The starting design was an antibody Fv set against catechol 2,3-dioxygenase from Geodermatophilus, with its heavy-chain CDR-H3 loop resting on a patch of aromatic side chains. The structures and binding outcomes described here were all computed, not measured.

Target sequence: MDVAVVSVPVSDQEAAVRFWTGTAGLQVLADAEFAPGVRWVQVGVLGAATSLSLVTWFERMPPGSLQGVVFEVDDVDAAYARLSAAGLRFEGPLTTEAWGRQAVFRDPDGNGFVLSGRAPR

Starting design, numbered sequentially along each chain: VH: EVQLVESGGGLVQPGRSLRLSCAASGFTLSYFQMHWVRQAPGKGLEWVSGILDSRGKTDYADSVKGRFTISRDNAKNSLYLQMNSLRAEDTALYYCAKVRVDFYTRSVYMKYWGQGTLVTVSS VL: DIQMTQSPSSLSASVGDRVTITCRASQSISSYLNWFQHKPGKAPKLLIYGASNLESGVPSRFSGSGSGTDFTLTISSLQPEDFATYYCQQTATSGSWTFGQGTKLEIK

This is the structural model for those sequences.
């Protein structure tokens, strides 16, 4: 059993797609009509087990209410530099924790994400 | 706790204009599809207009296209219907409705309604 | 626009009766069909969504069936509070969500 899709609540799917593909460097994995007048859009890394869907329809998930989703990367210093250069705003510099080096960023609606590297062995 | 309250109805002469308001509480209006539906005296329900997505895409019934404009004000959490060039056949009780999307069944439907505001177009 | 035709336009029935109301679409709408109950002085109330799904809080005596162009609302044992006008509505398009003309259910 795998976590296949995590729903990210957004106010504007087009703006969210521009952020995730342009700024964050993910790919659109699906973009289709989910129901009449309702767009399903999914972004992620090709071949990864988990992707994000950019959703507008869950009444209990207002835009910006998702927190704590972690992107794990092999070279967090390189990723931090690349994403910063692409215009992604982190909530501070990389910090070193017992579980690894990390920094927090937000999407345009204020959903919270963590860029994390692996702890040294 | 979703509530919709329409206002701005009244008696108005043909050819004049009127703006209806729908104040929303218990949710952020700009995140959801919102619609106007009317019922003329002795008639059934008629769909009038909708704001169809978070980007503000709009659509109108043919009977009102070119005369009515749906809009919203996110700061006031309110939906509006600007009705220009009013005709006697526009006389109706006007409802504001909020759509729910059911993820499991992939269904869309008008789950929440206001109590309506009456518009009478008469000489 | 998709035209929705309800039948009958009015109906008289007694408490305890089984009542059937039909709705026909001018073209296939899959299962994108909703049923509403409307009483004078009140807002319309959603009963059934997606042709057959019972809305929360709606009594189980209400049921919906059909797909494509032909749909049915059934009340298995009519109660006094069920006297109202009933509307079908298609939501198969991204706008122009047309209603049927209504079925008035009256006490016999």
């Amino acid at each position: 059993m795998d976590v296949a899709v995590v729903s990210v609540p957004v106010s504007d799917q087009e703006a969210a797609v521009r952020f995730w593909t342009g700024t964050a460097g993910l790919q659109v994995l699906a973009d289709a009509e989910f129901a009449p007048g309702v767009r399903w859009v999914q972004v992620g890394v090709l071949g990864a087990a988990t992707s994000l869907s950019l959703v507008t329809w869950f009444e209990r998930m207002p835009p910006g209410s998702l927190q704590g989703v972690v992107f794990e990367v092999d070279d967090v210093d390189a990723a931090y530099a690349r994403l910063s250069a692409a215009g992604l705003r982190f909530e501070g510099p990389l910090t070193t924790e017992a579980w690894g080096r990390q920094a927090v960023f937000r999407d345009p609606d204020g959903n919270g994400f963590v860029l994390s590297g692996r702890a040294p062995r | 706790e979703v509530q919709l309250v329409e206002s701005g109805g009244g008696l108005v002469q043909p050819g004049r204009s009127l703006r209806l308001s729908c104040a929303a509480s218990g949710f952020t209006l700009s995140y959801f599809q919102m619609h106007w539906v009317r019922q003329a005296p002795g008639k059934g329900l008629e769909w009038v207009s909708g704001i169809l997505d978070s980007r503000g895409k709009t659509d109108y019934a043919d009977s009102v296209k070119g005369r009515f404009t749906i809009s919203r004000d996110n700061a006031k959490n309110s939906l509006y219907l600007q009705m220009n060039s009013l005709r006697a056949e526009d006389t109706a009780l006007y409802y504001c409705a909020k759509v729910r999307v059911d993820f499991y069944t992939r269904s869309v439907y008008m789950k929440y309604w206001g109590q309506g505001t009456l518009v009478t177009v008469s000489s | 626009d998709i035209q929705m035709t309800q039948s009958p336009s009015s109906l008289s029935a007694s408490v305890g009766d089984r009542v059937t109301i039909t709705c026909r679409a001018s073209q296939s709408i899959s299962s994108y069909l909703n049923w509403f109950q409307h009483k004078p002085g009140k807002a319309p109330k959603l009963l059934i969504y997606g042709a057959s799904n019972l809305e929360s809080g709606v009594p189980s005596r209400f049921s919906g069936s059909g797909s494509g162009t032909d749909f049915t609302l059934t009340i298995s044992s009519l109660q006094p509070e069920d006297f109202a006008t009933y509307y079908c509505q298609q939501t198969a398009t991204s706008g122009s969500w047309t209603f049927g003309q209504g079925t008035k259910l009256e006490i016999k």

Heavy-chain Phe103 lay against target Phe34, Trp40, Trp57 and Phe58, flanked by heavy-chain Val101 and Arg106. Target Glu59 formed a salt bridge with heavy-chain Lys98 and a hydrogen bond with heavy-chain Tyr112. Heavy-chain Tyr31, Ser54 and Arg55 met the target around Ser11 and Glu14, while light-chain Tyr32 leaned on target Pro36. Each design was compared with the best so far, called the template.

The heavy-chain F103H substitution was predicted to boost affinity greatly. Histidine stayed against target Phe34, Trp40 and Phe58, and formed a hydrogen bond with Trp57, where phenylalanine had only packed. The imidazole probably suited this site by combining a flat ring with polar nitrogens. This design became the template.

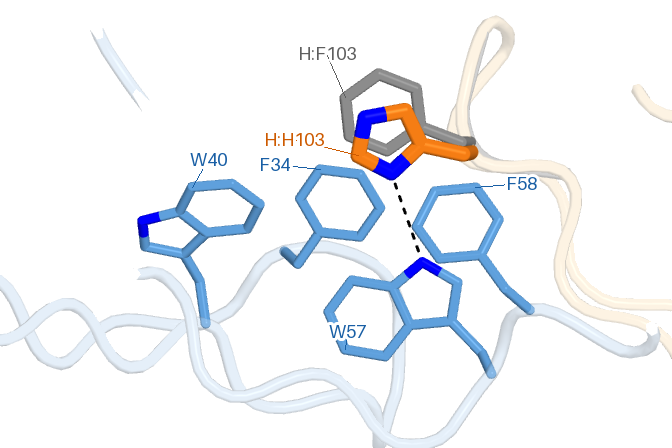
Heavy-chain F103H beside target Phe34, Trp40, Trp57 and Phe58, with the old side chain in gray, the new one in orange and target residues in blue. In every panel, a dashed line is a polar contact in that particular model; the text follows the consensus of the predictions, so the two can differ.

With light-chain T91V, predicted binding was essentially no different. Threonine and valine are similar in shape, and each only grazed target Pro36, so the hydroxyl apparently mattered little. The template was retained.

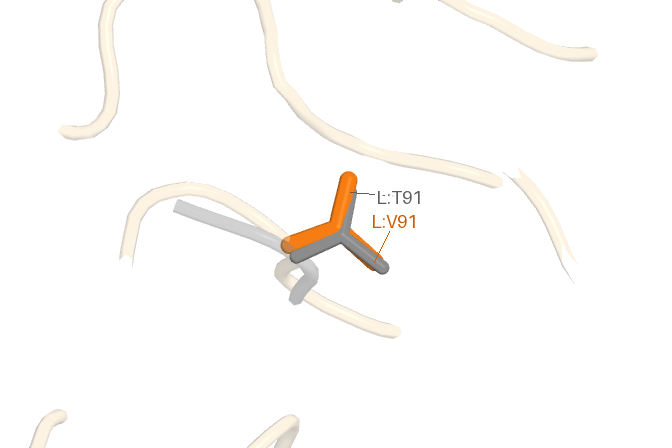
Light-chain T91V, with no target residue near enough to be drawn.

Following heavy-chain F32L and R106N, the modelled complex showed severely impaired binding, and the pair was dropped. Phe32 had packed against target Glu59, and Arg106 against target Phe34. Smaller side chains may have withdrawn support on both sides of the aromatic patch, but no reliable pose emerged, and neither substitution could be blamed individually.

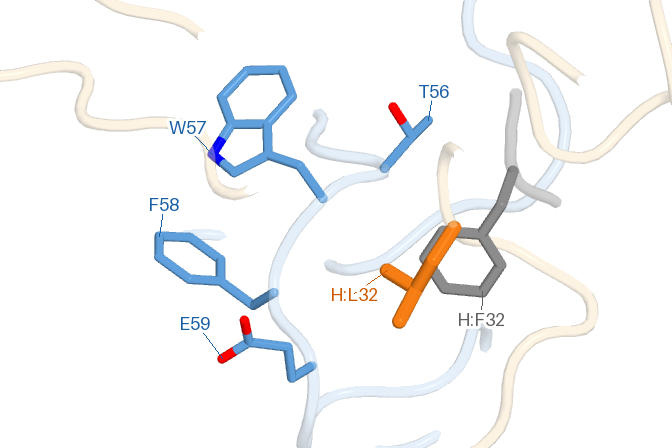
Heavy-chain F32L with target Thr56, Trp57, Phe58 and Glu59.

Heavy-chain V101M compromised predicted affinity and was discarded. Methionine kept valine's contacts with target Val38 and Trp57 and also reached Phe34 and Ala35. The added contacts did not explain the loss, although a long, flexible side chain may have fitted less comfortably than a compact, branched one.

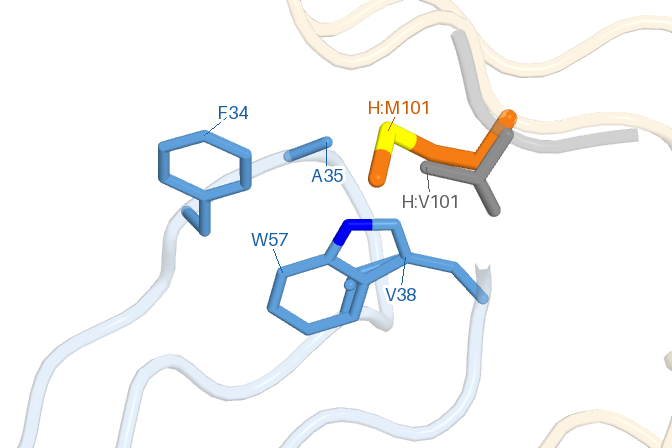
Heavy-chain V101M with target Phe34, Ala35, Val38 and Trp57.

Heavy-chain L52N was expected to leave binding about the same, and the template stood. Neither residue touched the target consistently. Elsewhere, heavy-chain Ser54 gained contact with target Asp12, while heavy-chain Phe32 and Arg55 lost their packing on target Glu59 and Glu14, respectively.

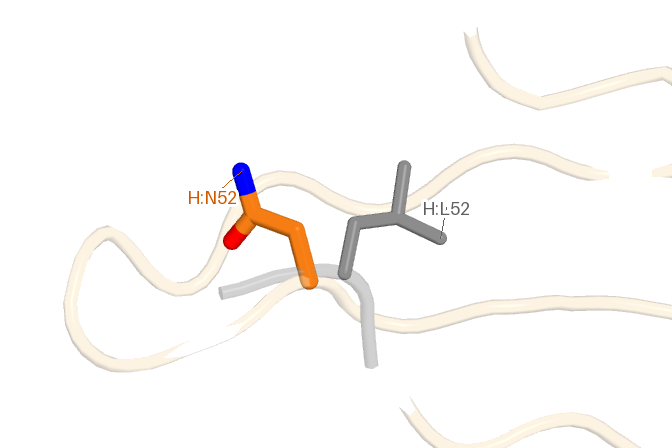
Heavy-chain L52N, with no target residue within drawing range.

After heavy-chain Y112W and light-chain Y32F, computed binding was far weaker, and both were set aside. Tryptophan still packed on target Glu59 but lacked tyrosine's hydrogen bond to it, and heavy-chain His103 lost its bond to target Trp57. Light-chain Phe32 kept the contact with target Pro36 and added Ala35. The missing hydrogen bonds were a plausible cause, though the substitutions were not tested separately.

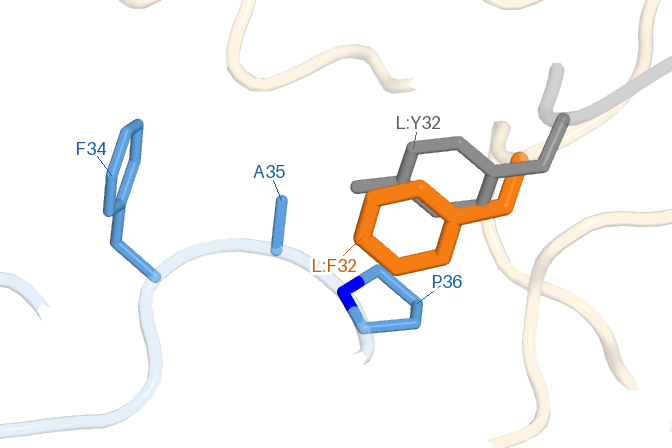
Light-chain Y32F with target Phe34, Ala35 and Pro36.

Light-chain S30R and A92G together raised predicted affinity. Serine had made no lasting contact, whereas the long, positively charged arginine formed a salt bridge with target Glu33. Glycine, like alanine, merely brushed target Pro36. Heavy-chain Val101 also gained packing on target Phe34, and light-chain Tyr32 on target Ala35. The charge pair may have helped, but so may a loop adjustment allowed by glycine. Both substitutions entered the template.

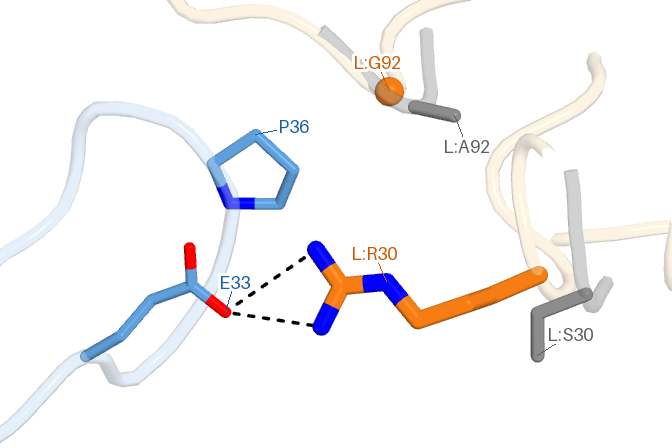
Light-chain S30R and A92G with target Glu33 and Pro36.

Heavy-chain F32R, S54H and H103F were predicted to make binding much weaker, and were not kept. Arg32 gave up packing on target Glu59 for a hydrogen bond to the backbone of target Thr56. His54 traded serine's bond to the backbone of target Ser11 for packing on Ser11 and Asp12. Phe103 retained the aromatic contacts but could not hydrogen-bond to target Trp57. Reversing the earlier gain at heavy-chain position 103 probably contributed, although the other substitutions may have too.

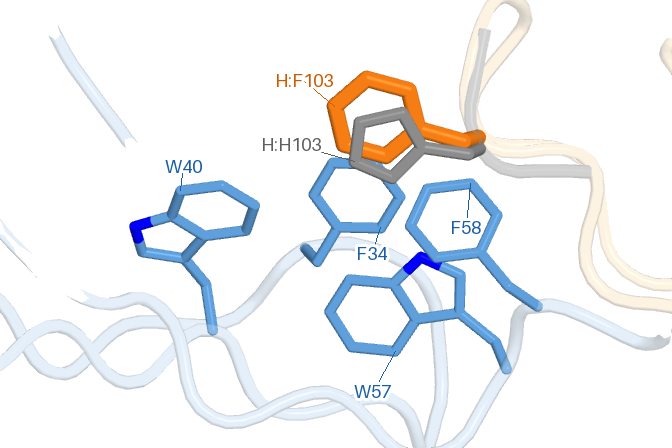
Heavy-chain H103F with target Phe34, Trp40, Trp57 and Phe58.

Following heavy-chain F32Y and R55K, modelled binding was essentially unchanged, as was the template. Tyr32 only skimmed target Thr56, Phe58 and Glu59. In the template, Arg55 had packed on target Asp12 and Glu14 and formed a salt bridge with Asp12, while lying near the like-charged target Arg18. Lysine paired with Glu14 instead, suggesting that either cation could serve this acidic edge.

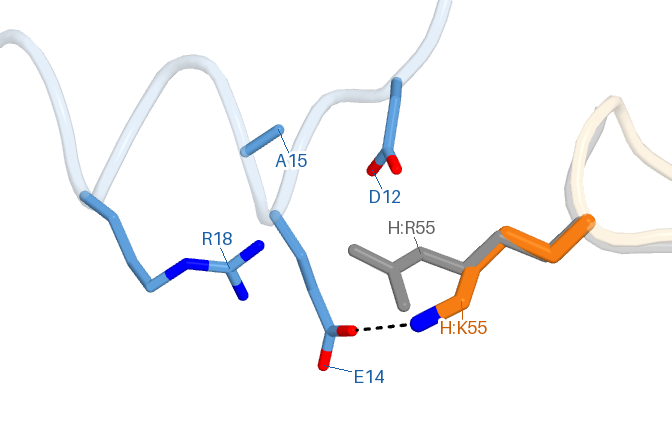
Heavy-chain R55K with target Asp12, Glu14, Ala15 and Arg18.

Heavy-chain Y109F spared predicted affinity without improving it, and was not adopted. Neither ring made stable contact with the target. Heavy-chain Arg100 went from a salt bridge with target Glu59 to simple packing, which suggested that this particular bridge was dispensable.

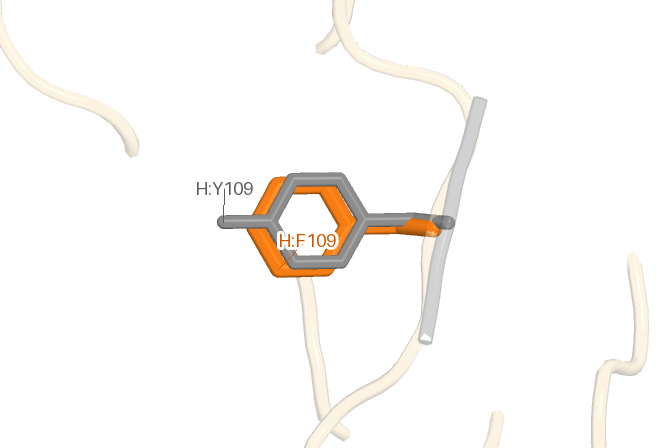
Heavy-chain Y109F, with no target residue close enough to appear.

With light-chain Y32V and S94T, binding was predicted to weaken, so the template remained. Valine lost tyrosine's contacts with target Ala35 and Pro36, presumably for lack of reach, while Thr94, like serine, hardly touched Pro36. Heavy-chain Gln33 and Leu52 picked up contacts with that proline, but heavy-chain His103 lost packing on target Phe34 and Trp57. The light-chain ring may therefore have helped seat CDR-H3.

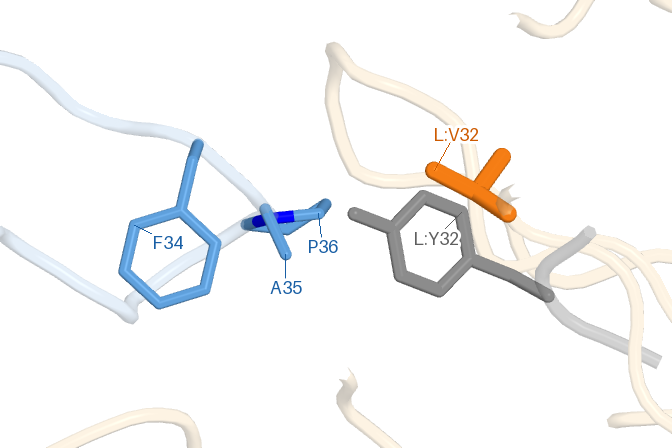
Light-chain Y32V with target Phe34, Ala35 and Pro36.

After light-chain R30Q and Y32N, the computed complex bound far more poorly, and the pair was rejected. Neither amide held on to the target, so the salt bridge to Glu33 and the packing on Ala35 and Pro36 vanished together. Heavy-chain His103 also lost packing on target Trp57, and heavy-chain Tyr112 its hydrogen bond to target Glu59, suggesting that the disturbance had spread to the core.

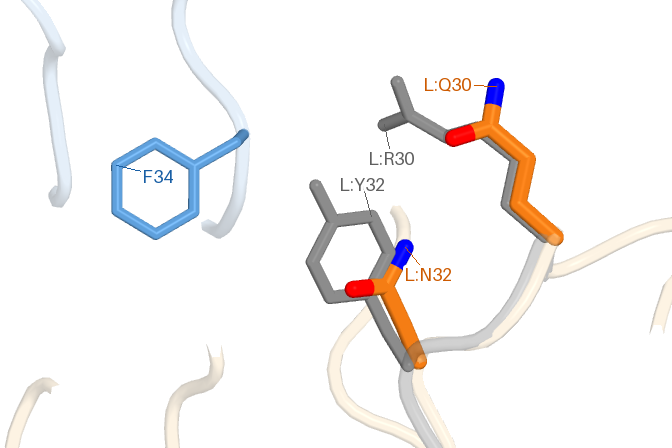
Light-chain Y32N and R30Q near target Phe34, with the old binder superimposed on the new pose.

Heavy-chain Y31W and D102V with light-chain Y32V sharply reduced predicted affinity and were not carried forward. Trp31 kept tyrosine's contact with target Pro63 but exchanged Ser11 for Pro62. Val102 lost aspartate's faint touch on target Phe34, and light-chain Val32 again made no stable contact. The pose shifted, separating heavy-chain His103 from target Phe34 and light-chain Arg30 from target Glu33. No single cause was isolated.

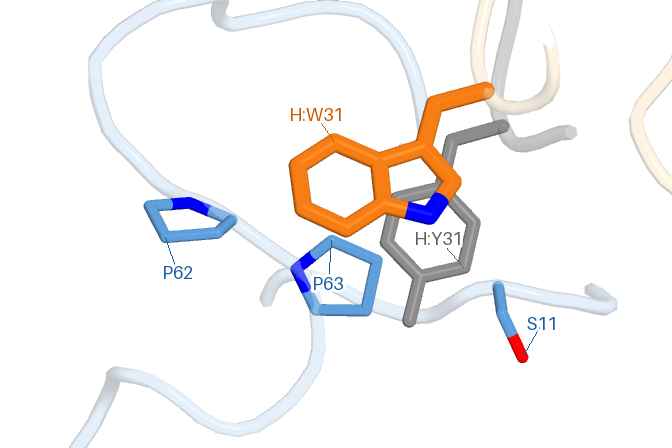
Heavy-chain Y31W with target Ser11, Pro62 and Pro63.

Heavy-chain S54F and Y109F with light-chain T91V were predicted to strengthen binding, and this design became the template. Phe54 replaced serine's hydrogen bond to the backbone of target Ser11 with packing on Ser11 and Asp12. Val91 now packed on target Pro36, and heavy-chain Arg100 on target Glu59, while Phe109 stayed out of contact. Y109F and T91V had each been neutral alone, which pointed toward the broad ring of Phe54. It was never tested alone, however, and histidine had made the same contacts in a much poorer design.

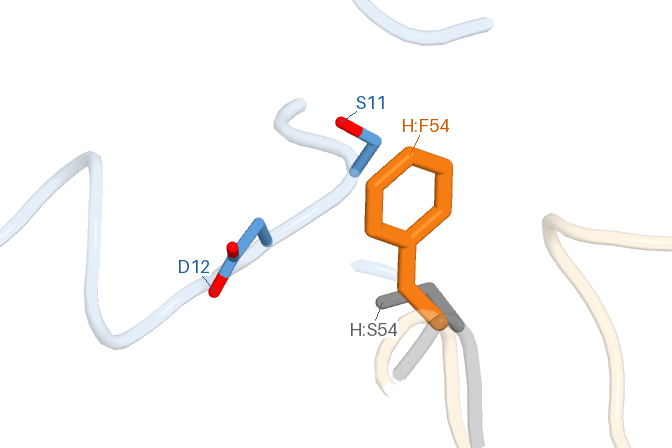
Heavy-chain S54F with target Ser11 and Asp12.

That design was the best overall, with a confidently modelled interface and far better predicted binding than the start. It carried heavy-chain S54F, F103H and Y109F, and light-chain S30R, T91V and A92G.

Final design: VH: EVQLVESGGGLVQPGRSLRLSCAASGFTLSYFQMHWVRQAPGKGLEWVSGILDFRGKTDYADSVKGRFTISRDNAKNSLYLQMNSLRAEDTALYYCAKVRVDHYTRSVFMKYWGQGTLVTVSS VL: DIQMTQSPSSLSASVGDRVTITCRASQSIRSYLNWFQHKPGKAPKLLIYGASNLESGVPSRFSGSGSGTDFTLTISSLQPEDFATYYCQQVGTSGSWTFGQGTKLEIK

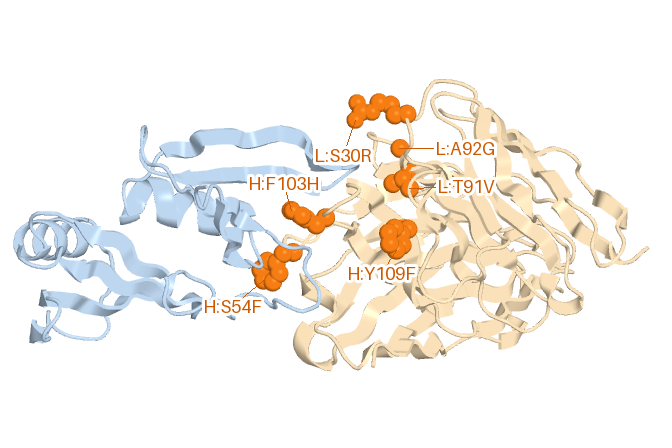
The final complex, with the target in pale blue, the binder in pale orange and side chains that differ from the start as orange spheres.

Most clearly, the predictions favored histidine at heavy-chain position 103, packed among the target's aromatic rings and hydrogen-bonded to Trp57, with compact Val101 beside it. The best design also met target Glu59 with heavy-chain Lys98, Tyr112 and Phe32, target Phe34 with heavy-chain Arg106, and the target's Ser11–Glu14 edge with heavy-chain Phe54 and a cation at position 55. Target Pro36 appeared to want an aromatic ring at light-chain position 32. Light-chain Arg30 was favored together with Gly92, although its salt bridge to target Glu33 was not among the final contacts.

The predictions argued against methionine at heavy-chain position 101 and, on evidence from combined substitutions, against shrinking light-chain Tyr32, replacing heavy-chain Tyr112 with tryptophan, or shortening heavy-chain Phe32 and Arg106 together. Extra contacts did not reliably help, especially when those at the aromatic core were lost.